Student: The target is a DinB family protein from Bacteroidota: MSITEHLAKSLENLYRGEPWLGVTFTEQLSRVNAQQAIKTLDESNSIWQLVNHVIFWHQRVLRRIYNEPLEQDGDLPDFYMPENHGEENWQHTIHRLKHSFDLIATAIRNFPATEIYDTFPGTEHPAIYYLQGLAEHDAYHLGQITLLSKYA

The starting minibinder is: SEDEPMTEEERKEALEILEEMADEVEAEVEEAIEEDESLSPRERIRKIQEAKEEVYSYYEGILDQFSLKEIRELRAEFDASR

Computed backbone of the complex, before any changes:
């Protein structure tokens, strides 16, 4: 198994597979409706904001892979909370999350393994810093989502 | 009536149908892009990502314009054309 296949599978497992840490986005979010997703603990981010934050950072890493501007017209802000709190809009956010995981996992899987330690254009870090760092980032926020889902 | 929005259950089924169609179309496009020997590895990744975005956007637009019945009919026609 190549390093890029391993990194892609790591993200896919966090989303819907069998990750080492034993918790997935699909499992945790299947128990969350829109009214739970808007709740916060004190001044925390909500589950909805955290899901949009995960999507946001997948997009930023994709743009680094393609050497595109990180900020583009029409972008939603980081930690976005929609004004429409209906269940339909929550389910749309969930489908955007699936799409986001599909995009980033595909991009990582197809990334040239021989370049994984090369400096990413426009940065001072190798590609692996971002591609593995994203799995760490997603796991961190999955932990926050899991905790919030118990008190929502 | 035909003027009423889809129920939550109907919308969920519609999304599942459209998502399956999008996945199938994307797989075909990815295969074609992978067979294009004129593309560098990074060009290939970019084209695949662009195709996934276009397919996703197309089917999301259908969700906003069509009833579940029409989406089921679209699925049947898609399957018959394959």
């Amino acid at each position: 198994m190549s390093i890029t296949e391993h990194l892609a599978k790591s993200l896919e497992n966090l989303y819907r597979g069998e990750p080492w840490l034993g918790v997935t986005f699909t499992e945790q979010l299947s128990r969350v409706n829109a009214q739970q997703a808007i709740k916060t603990l004190d001044e925390s981010n909500s589950i909805w904001q955290l899901v949009n934050h995960v999507i946001f950072w997948h997009q930023r890493v994709l743009r680094r892979i393609y050497n595109e501007p990180l900020e583009q017209d029409g972008d939603l802000p980081d930690f976005y909370m929609p004004e429409n709190h209906g269940e339909e809009n929550w389910q749309h956010t969930i489908h955007r999350l699936k799409h986001s995981f599909d995009l980033i996992a595909t991009a990582i899987r197809n990334f040239p393994a021989t370049e994984i330690y090369d400096t990413f254009p426009g940065t001072e870090h190798p590609a692996i810093y971002y591609l593995q760092g994203l799995a760490e980032h997603d796991a961190y926020h999955l932990g926050q989502i899991t905790l919030l889902s118990k008190y929502a | 009536s035909e003027d009423e929005p889809m129920t939550e259950e109907e919308r969920k089924e519609a999304l599942e149908i459209l998502e399956e169609m999008a996945d199938e179309v994307e797989a075909e496009v990815e295969e074609a892009i992978e067979e294009d020997e004129s593309l560098s590895p990074r060009e290939r990744i970019r084209k695949i990502q662009e195709a996934k975005e276009e397919v996703y956007s197309y089917y999301e637009g259908i969700l906003d314009q069509f009833s579940l019945k029409e989406i089921r009919e679209l699925r049947a026609e898609f399957d018959a054309s394959r």

Where do they meet?

Tutor: Two binder helices cover a mostly helical site, including the target's H92, H95, K98 and H99 and a greasier patch around its Y66 and L103. All structures and binding effects here come from computation, not experiment.

Student: Take E19D. In binder helix 1, E19 hydrogen-bonds to target H95 and rests against H95 and K98. Which binds more tightly, mutant or original?

Tutor: The mutant, by prediction, so it becomes the working design. D19 keeps the hydrogen bond and the K98 contact; these don't explain the gain.

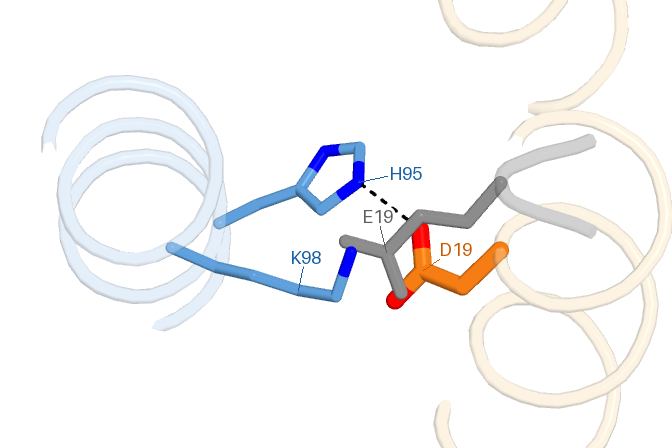
E19D beside target H95 and K98, with the old side chain gray, the new orange and target residues blue. Dashes in these pictures mark polar contacts in a single prediction; the text counts only contacts that most of the models share.

Student: In helix 2, Y56 lies against target H95 and H99. How does Y56Q change binding?

Tutor: It erodes predicted binding severely, leaving no reliable pose. Glutamine probably cannot replace the ring's broad surface.

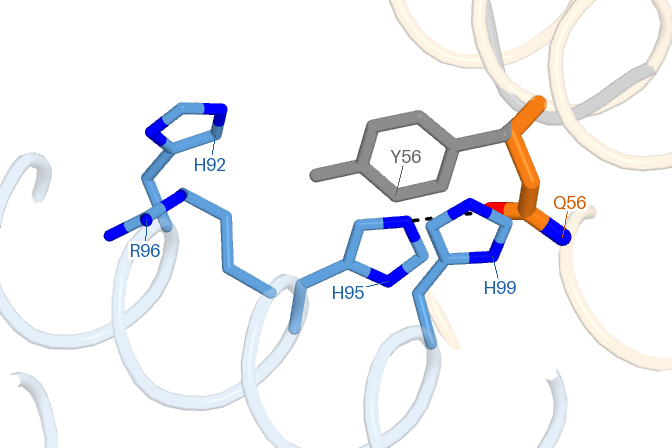
Y56Q with target H92, H95, R96 and H99.

Student: Is binding worse or better with Y56T, facing those same histidines?

Tutor: Far worse, the prediction says, again without a dependable pose. Threonine is presumably too short to cover them.

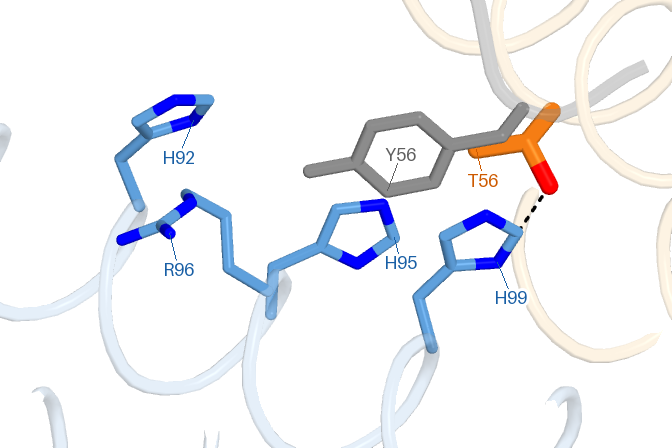
Y56T with target H92, H95, R96 and H99.

Student: E60, in helix 2, touches and hydrogen-bonds to target H92. Which binds more tightly, E60K or the working design?

Tutor: The working design is predicted to. The mutant's placement is uncertain, but a positive charge may sit poorly near target R96.

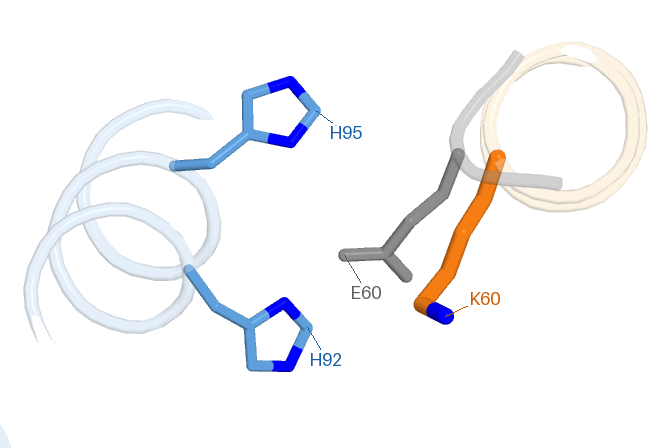
E60K with target H92 and H95.

Student: Q49, also in helix 2, contacts and hydrogen-bonds to both target Y66 and L103, the latter through its backbone. What does Q49F do?

Tutor: It leaves predicted binding about as is, and is not kept. F49 touches only L103, so added greasiness may just offset the lost bonds.

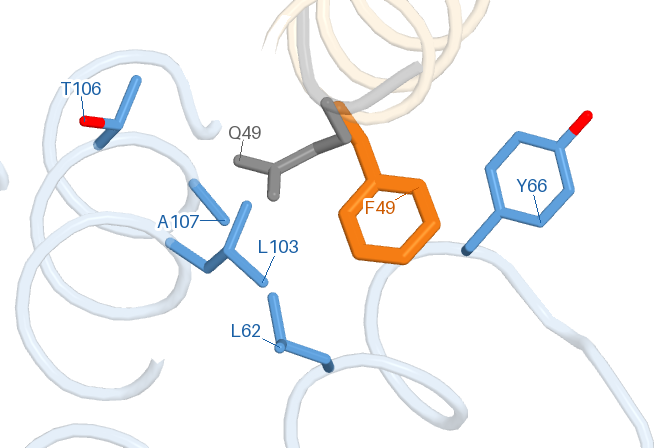
Q49F with target Y66, L103 and T106.

Student: Is Y56F, removing the hydroxyl from the ring against target H95 and H99, worse or better?

Tutor: Far better, as modelled, and it is carried forward. F56 keeps both histidines and adds target R96. Perhaps the plain ring settles more snugly here.

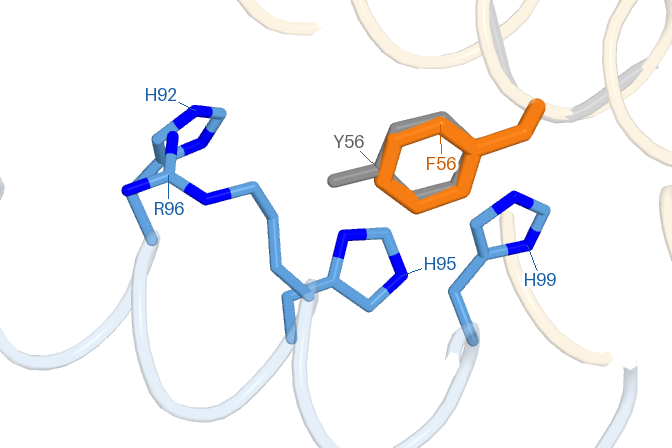
Y56F with target H95, R96 and H99.

Student: Q49 now touches and hydrogen-bonds to target Y66. Compare Q49I with the working design.

Tutor: Q49I is predicted to bind more tightly, and stays. Isoleucine meets target Y66, L103 and T106, suggesting that a compact, branched hydrophobe fits where phenylalanine offers no advantage.

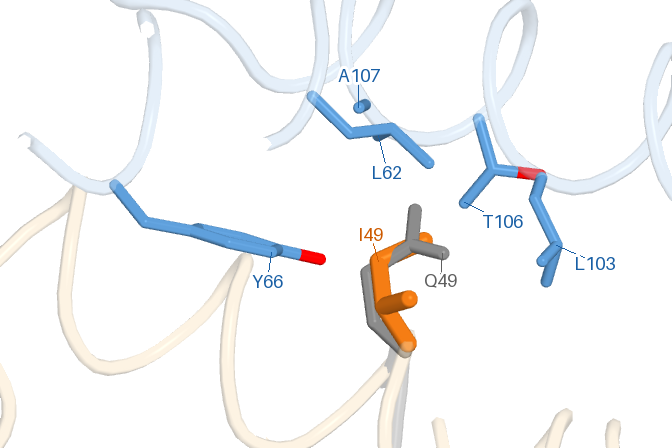
Q49I with target Y66, L103 and T106.

Student: In the binder, R11 grazes target E88, Q91 and H92, while E16, A27 and L63 have no lasting contacts. How does R11F+E16D+A27D+L63V change binding?

Tutor: It boosts predicted binding, and all four stay. F11 presses against those three residues, D16 takes over the hydrogen bond to target H95 from D19, V63 brushes H92, and D27 makes no steady contact. Fuller packing along helix 1 may help, but no substitution can be credited alone.

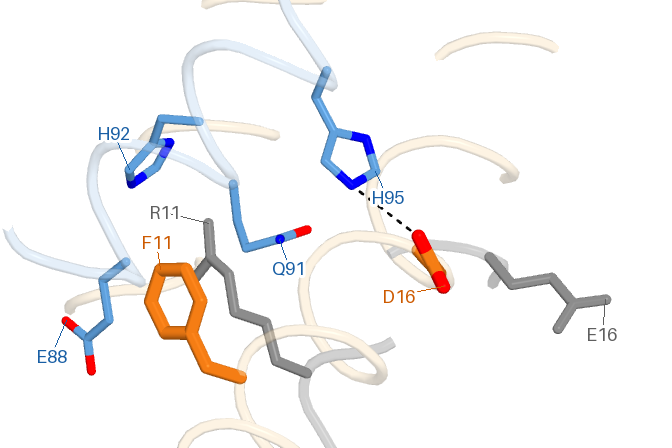
R11F and E16D with target E88, Q91, H92 and H95.

Student: F56 covers target H95, R96 and H99. Worse or better with F56L?

Tutor: Far worse, computationally. Leucine keeps the histidines but loses R96, and binder L15 and D16 lose their hold on H95. Greasiness alone seems insufficient without a flat ring.

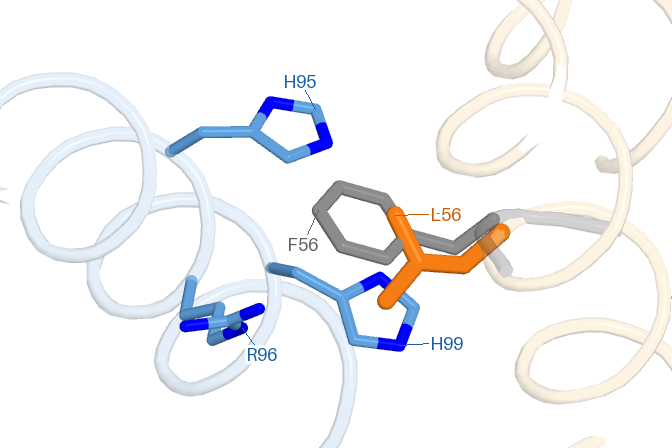
F56L with target H95, R96 and H99.

Student: E30, in helix 1, only skims target T106 and N110. Which is tighter, E30L or the working design?

Tutor: The working design, by a wide predicted margin. L30 has no steady contact, and binder D16, D23 and E26 lose their polar links to target H95, K98 and H99. Helix 1 may shift; the local contacts don't explain so large a loss.

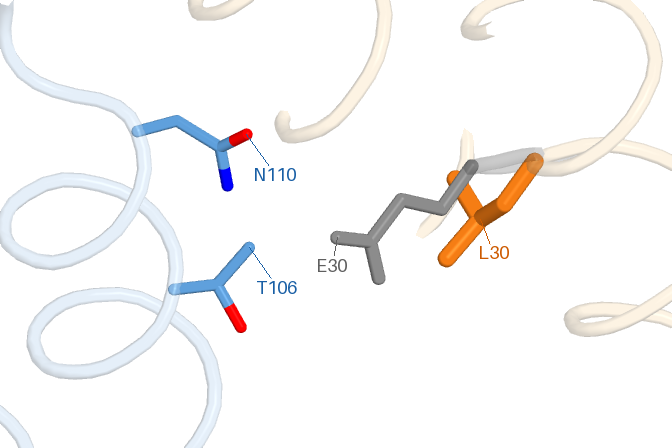
E30L with target T106 and N110.

Student: Binder E8 touches target E87, K12 touches Q91, D16 hydrogen-bonds to H95, and E34 grazes N110. What does E8S+K12Q+D16K+E34Y do?

Tutor: It weakens predicted binding. Y34 contacts and hydrogen-bonds to N110, and Q12 keeps Q91, but S8 scarcely reaches E87 and K16 lets go of H95. The losses may outweigh the gain, though their shares are unknown.

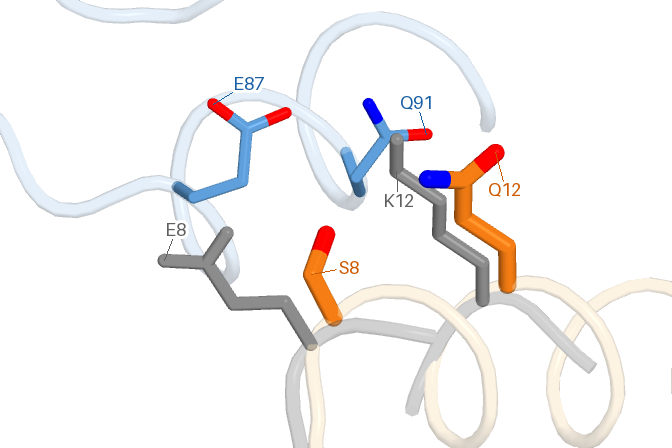
K12Q and E8S with target E87 and Q91.

Student: Worse or better with F56Y, returning the hydroxyl to the ring on target H95, R96 and H99?

Tutor: Most likely neither, by prediction, so F56 stays. Tyrosine keeps all three contacts and hydrogen-bonds to the backbone of H95 and R96. Phenylalanine's earlier advantage may therefore depend on the surrounding binder residues, which have since changed.

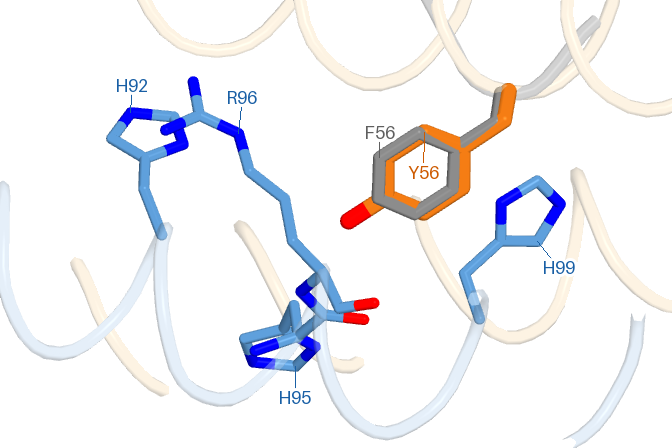
F56Y with target H95, R96 and H99.

Student: Binder M6, in a loop, brushes target E88; D16 bonds to H95; D23 pairs with K98; and R46 touches Y66 and pairs with E68. Compare M6K+D16Q+D23E+R46N with the working design.

Tutor: The working design is predicted to bind far more tightly. K6 and E23 preserve their contacts, but Q16 leaves H95, and N46 keeps Y66 without the E68 salt bridge. Losing that charge pair is a plausible cause, though not isolated.

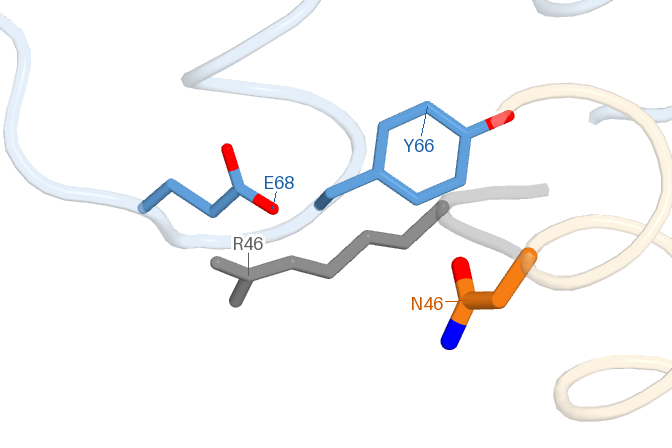
R46N with target Y66 and E68.

Student: Binder K12 rests on target Q91. How does K12M change binding?

Tutor: It leaves modelled binding about as is, and is dropped. Methionine also rests on Q91, so the charge seems dispensable.

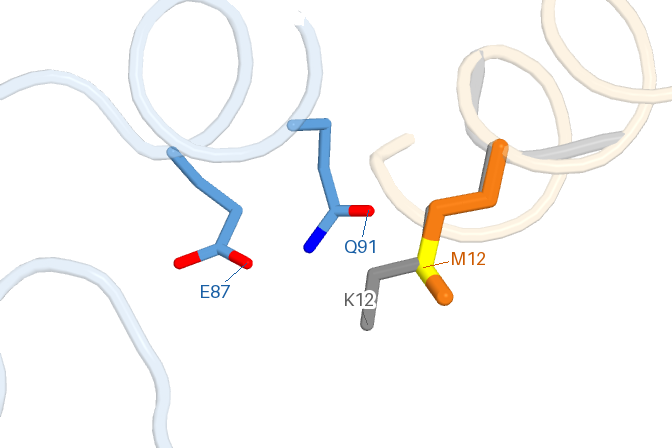
K12M with target E87 and Q91.

Student: Binder D16 hydrogen-bonds to target H95. Worse or better with D16E?

Tutor: Neither, as predicted, and D16 stays. E16 hardly reaches H95, suggesting that this bond matters little and cannot alone explain the earlier combined losses.

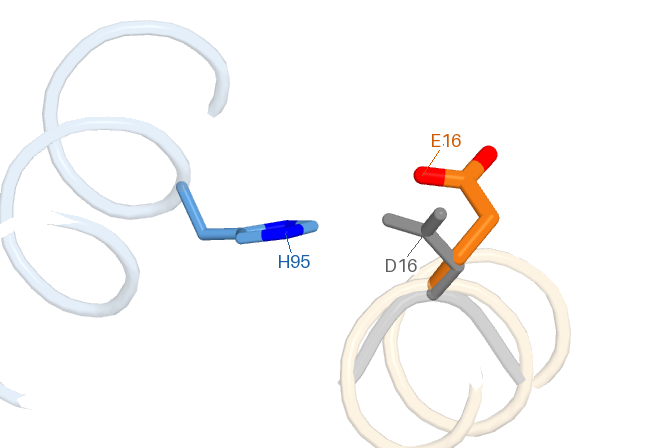
D16E with target H95.

Student: Binder V29 and S57 have no steady contacts, E53 touches target L103, and E60 bonds to H92 and pairs with R96. Which is tighter, V29A+E53M+S57A+E60I or the working design?

Tutor: The working design, by far, in the prediction; the mutant has no trustworthy pose. Removing E60's acid is a suspect, consistent with E60K, but the other substitutions may contribute.

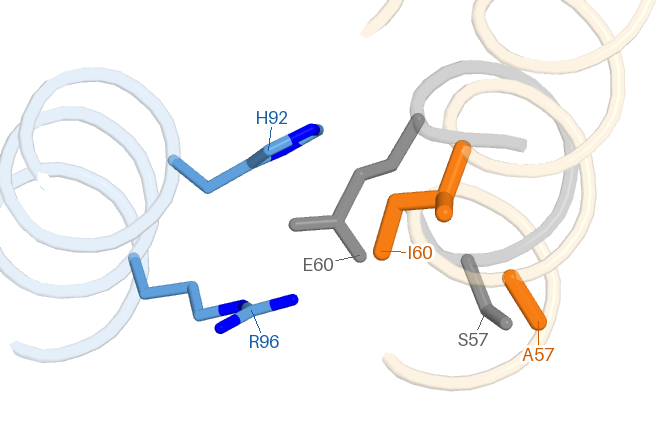
E60I and S57A laid onto the earlier design's pose, with target H92 and R96.

Student: In helix 2, R46 touches target Y66 and forms a salt bridge with E68. What does R46K do?

Tutor: It leaves predicted binding essentially unchanged, so R46 stays. Lysine preserves both interactions, suggesting that either long, positive side chain serves.

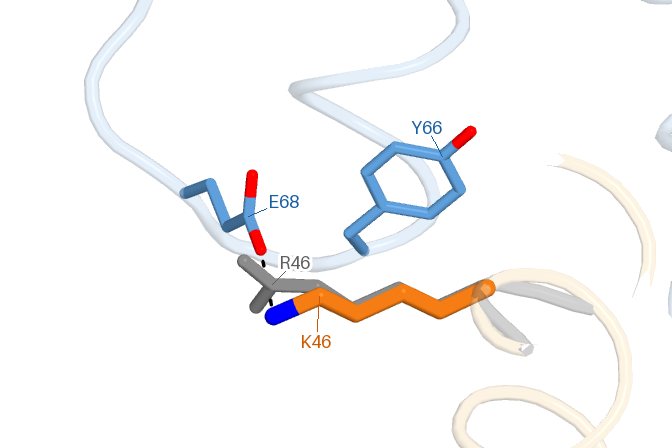
R46K with target Y66 and E68.

Student: Which design is best overall?

Tutor: The one carrying R11F+E16D+E19D+A27D+Q49I+Y56F+L63V, predicted to bind far better than the start, with a confidently modelled interface: SEDEPMTEEEFKEALDILDEMADEVEDEVEEAIEEDESLSPRERIRKIIEAKEEVFSYYEGIVDQFSLKEIRELRAEFDASR

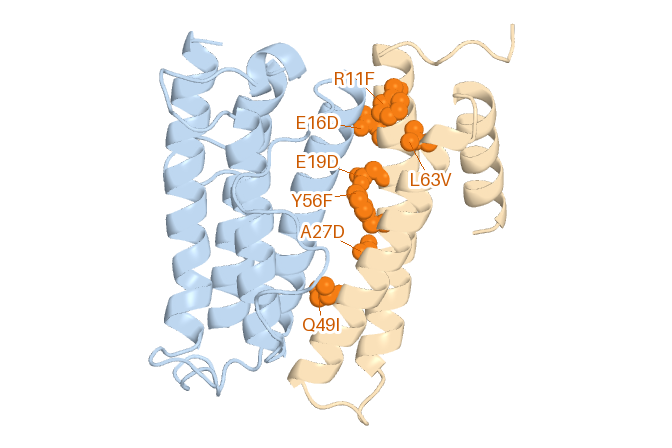
The final complex, target pale blue and binder pale orange, with side chains that differ from the start as orange spheres.

Student: What does this target want from a binder?

Tutor: The predictions favor an aromatic ring at binder position 56 against target H95, R96 and H99, isoleucine at 49 in the Y66 and L103 patch, and an acid at 60 beside H92 and R96. They suggest a positive residue at 46 for target E68, and acids at 19 and 23 for K98. Phenylalanine at 11 packs well, though its benefit is not isolated, while 12 and 16 tolerate similar-sized or like-charged replacements. They disfavor nonaromatic residues at 56, lysine at 60, and leucine at 30, despite that position's faint contact.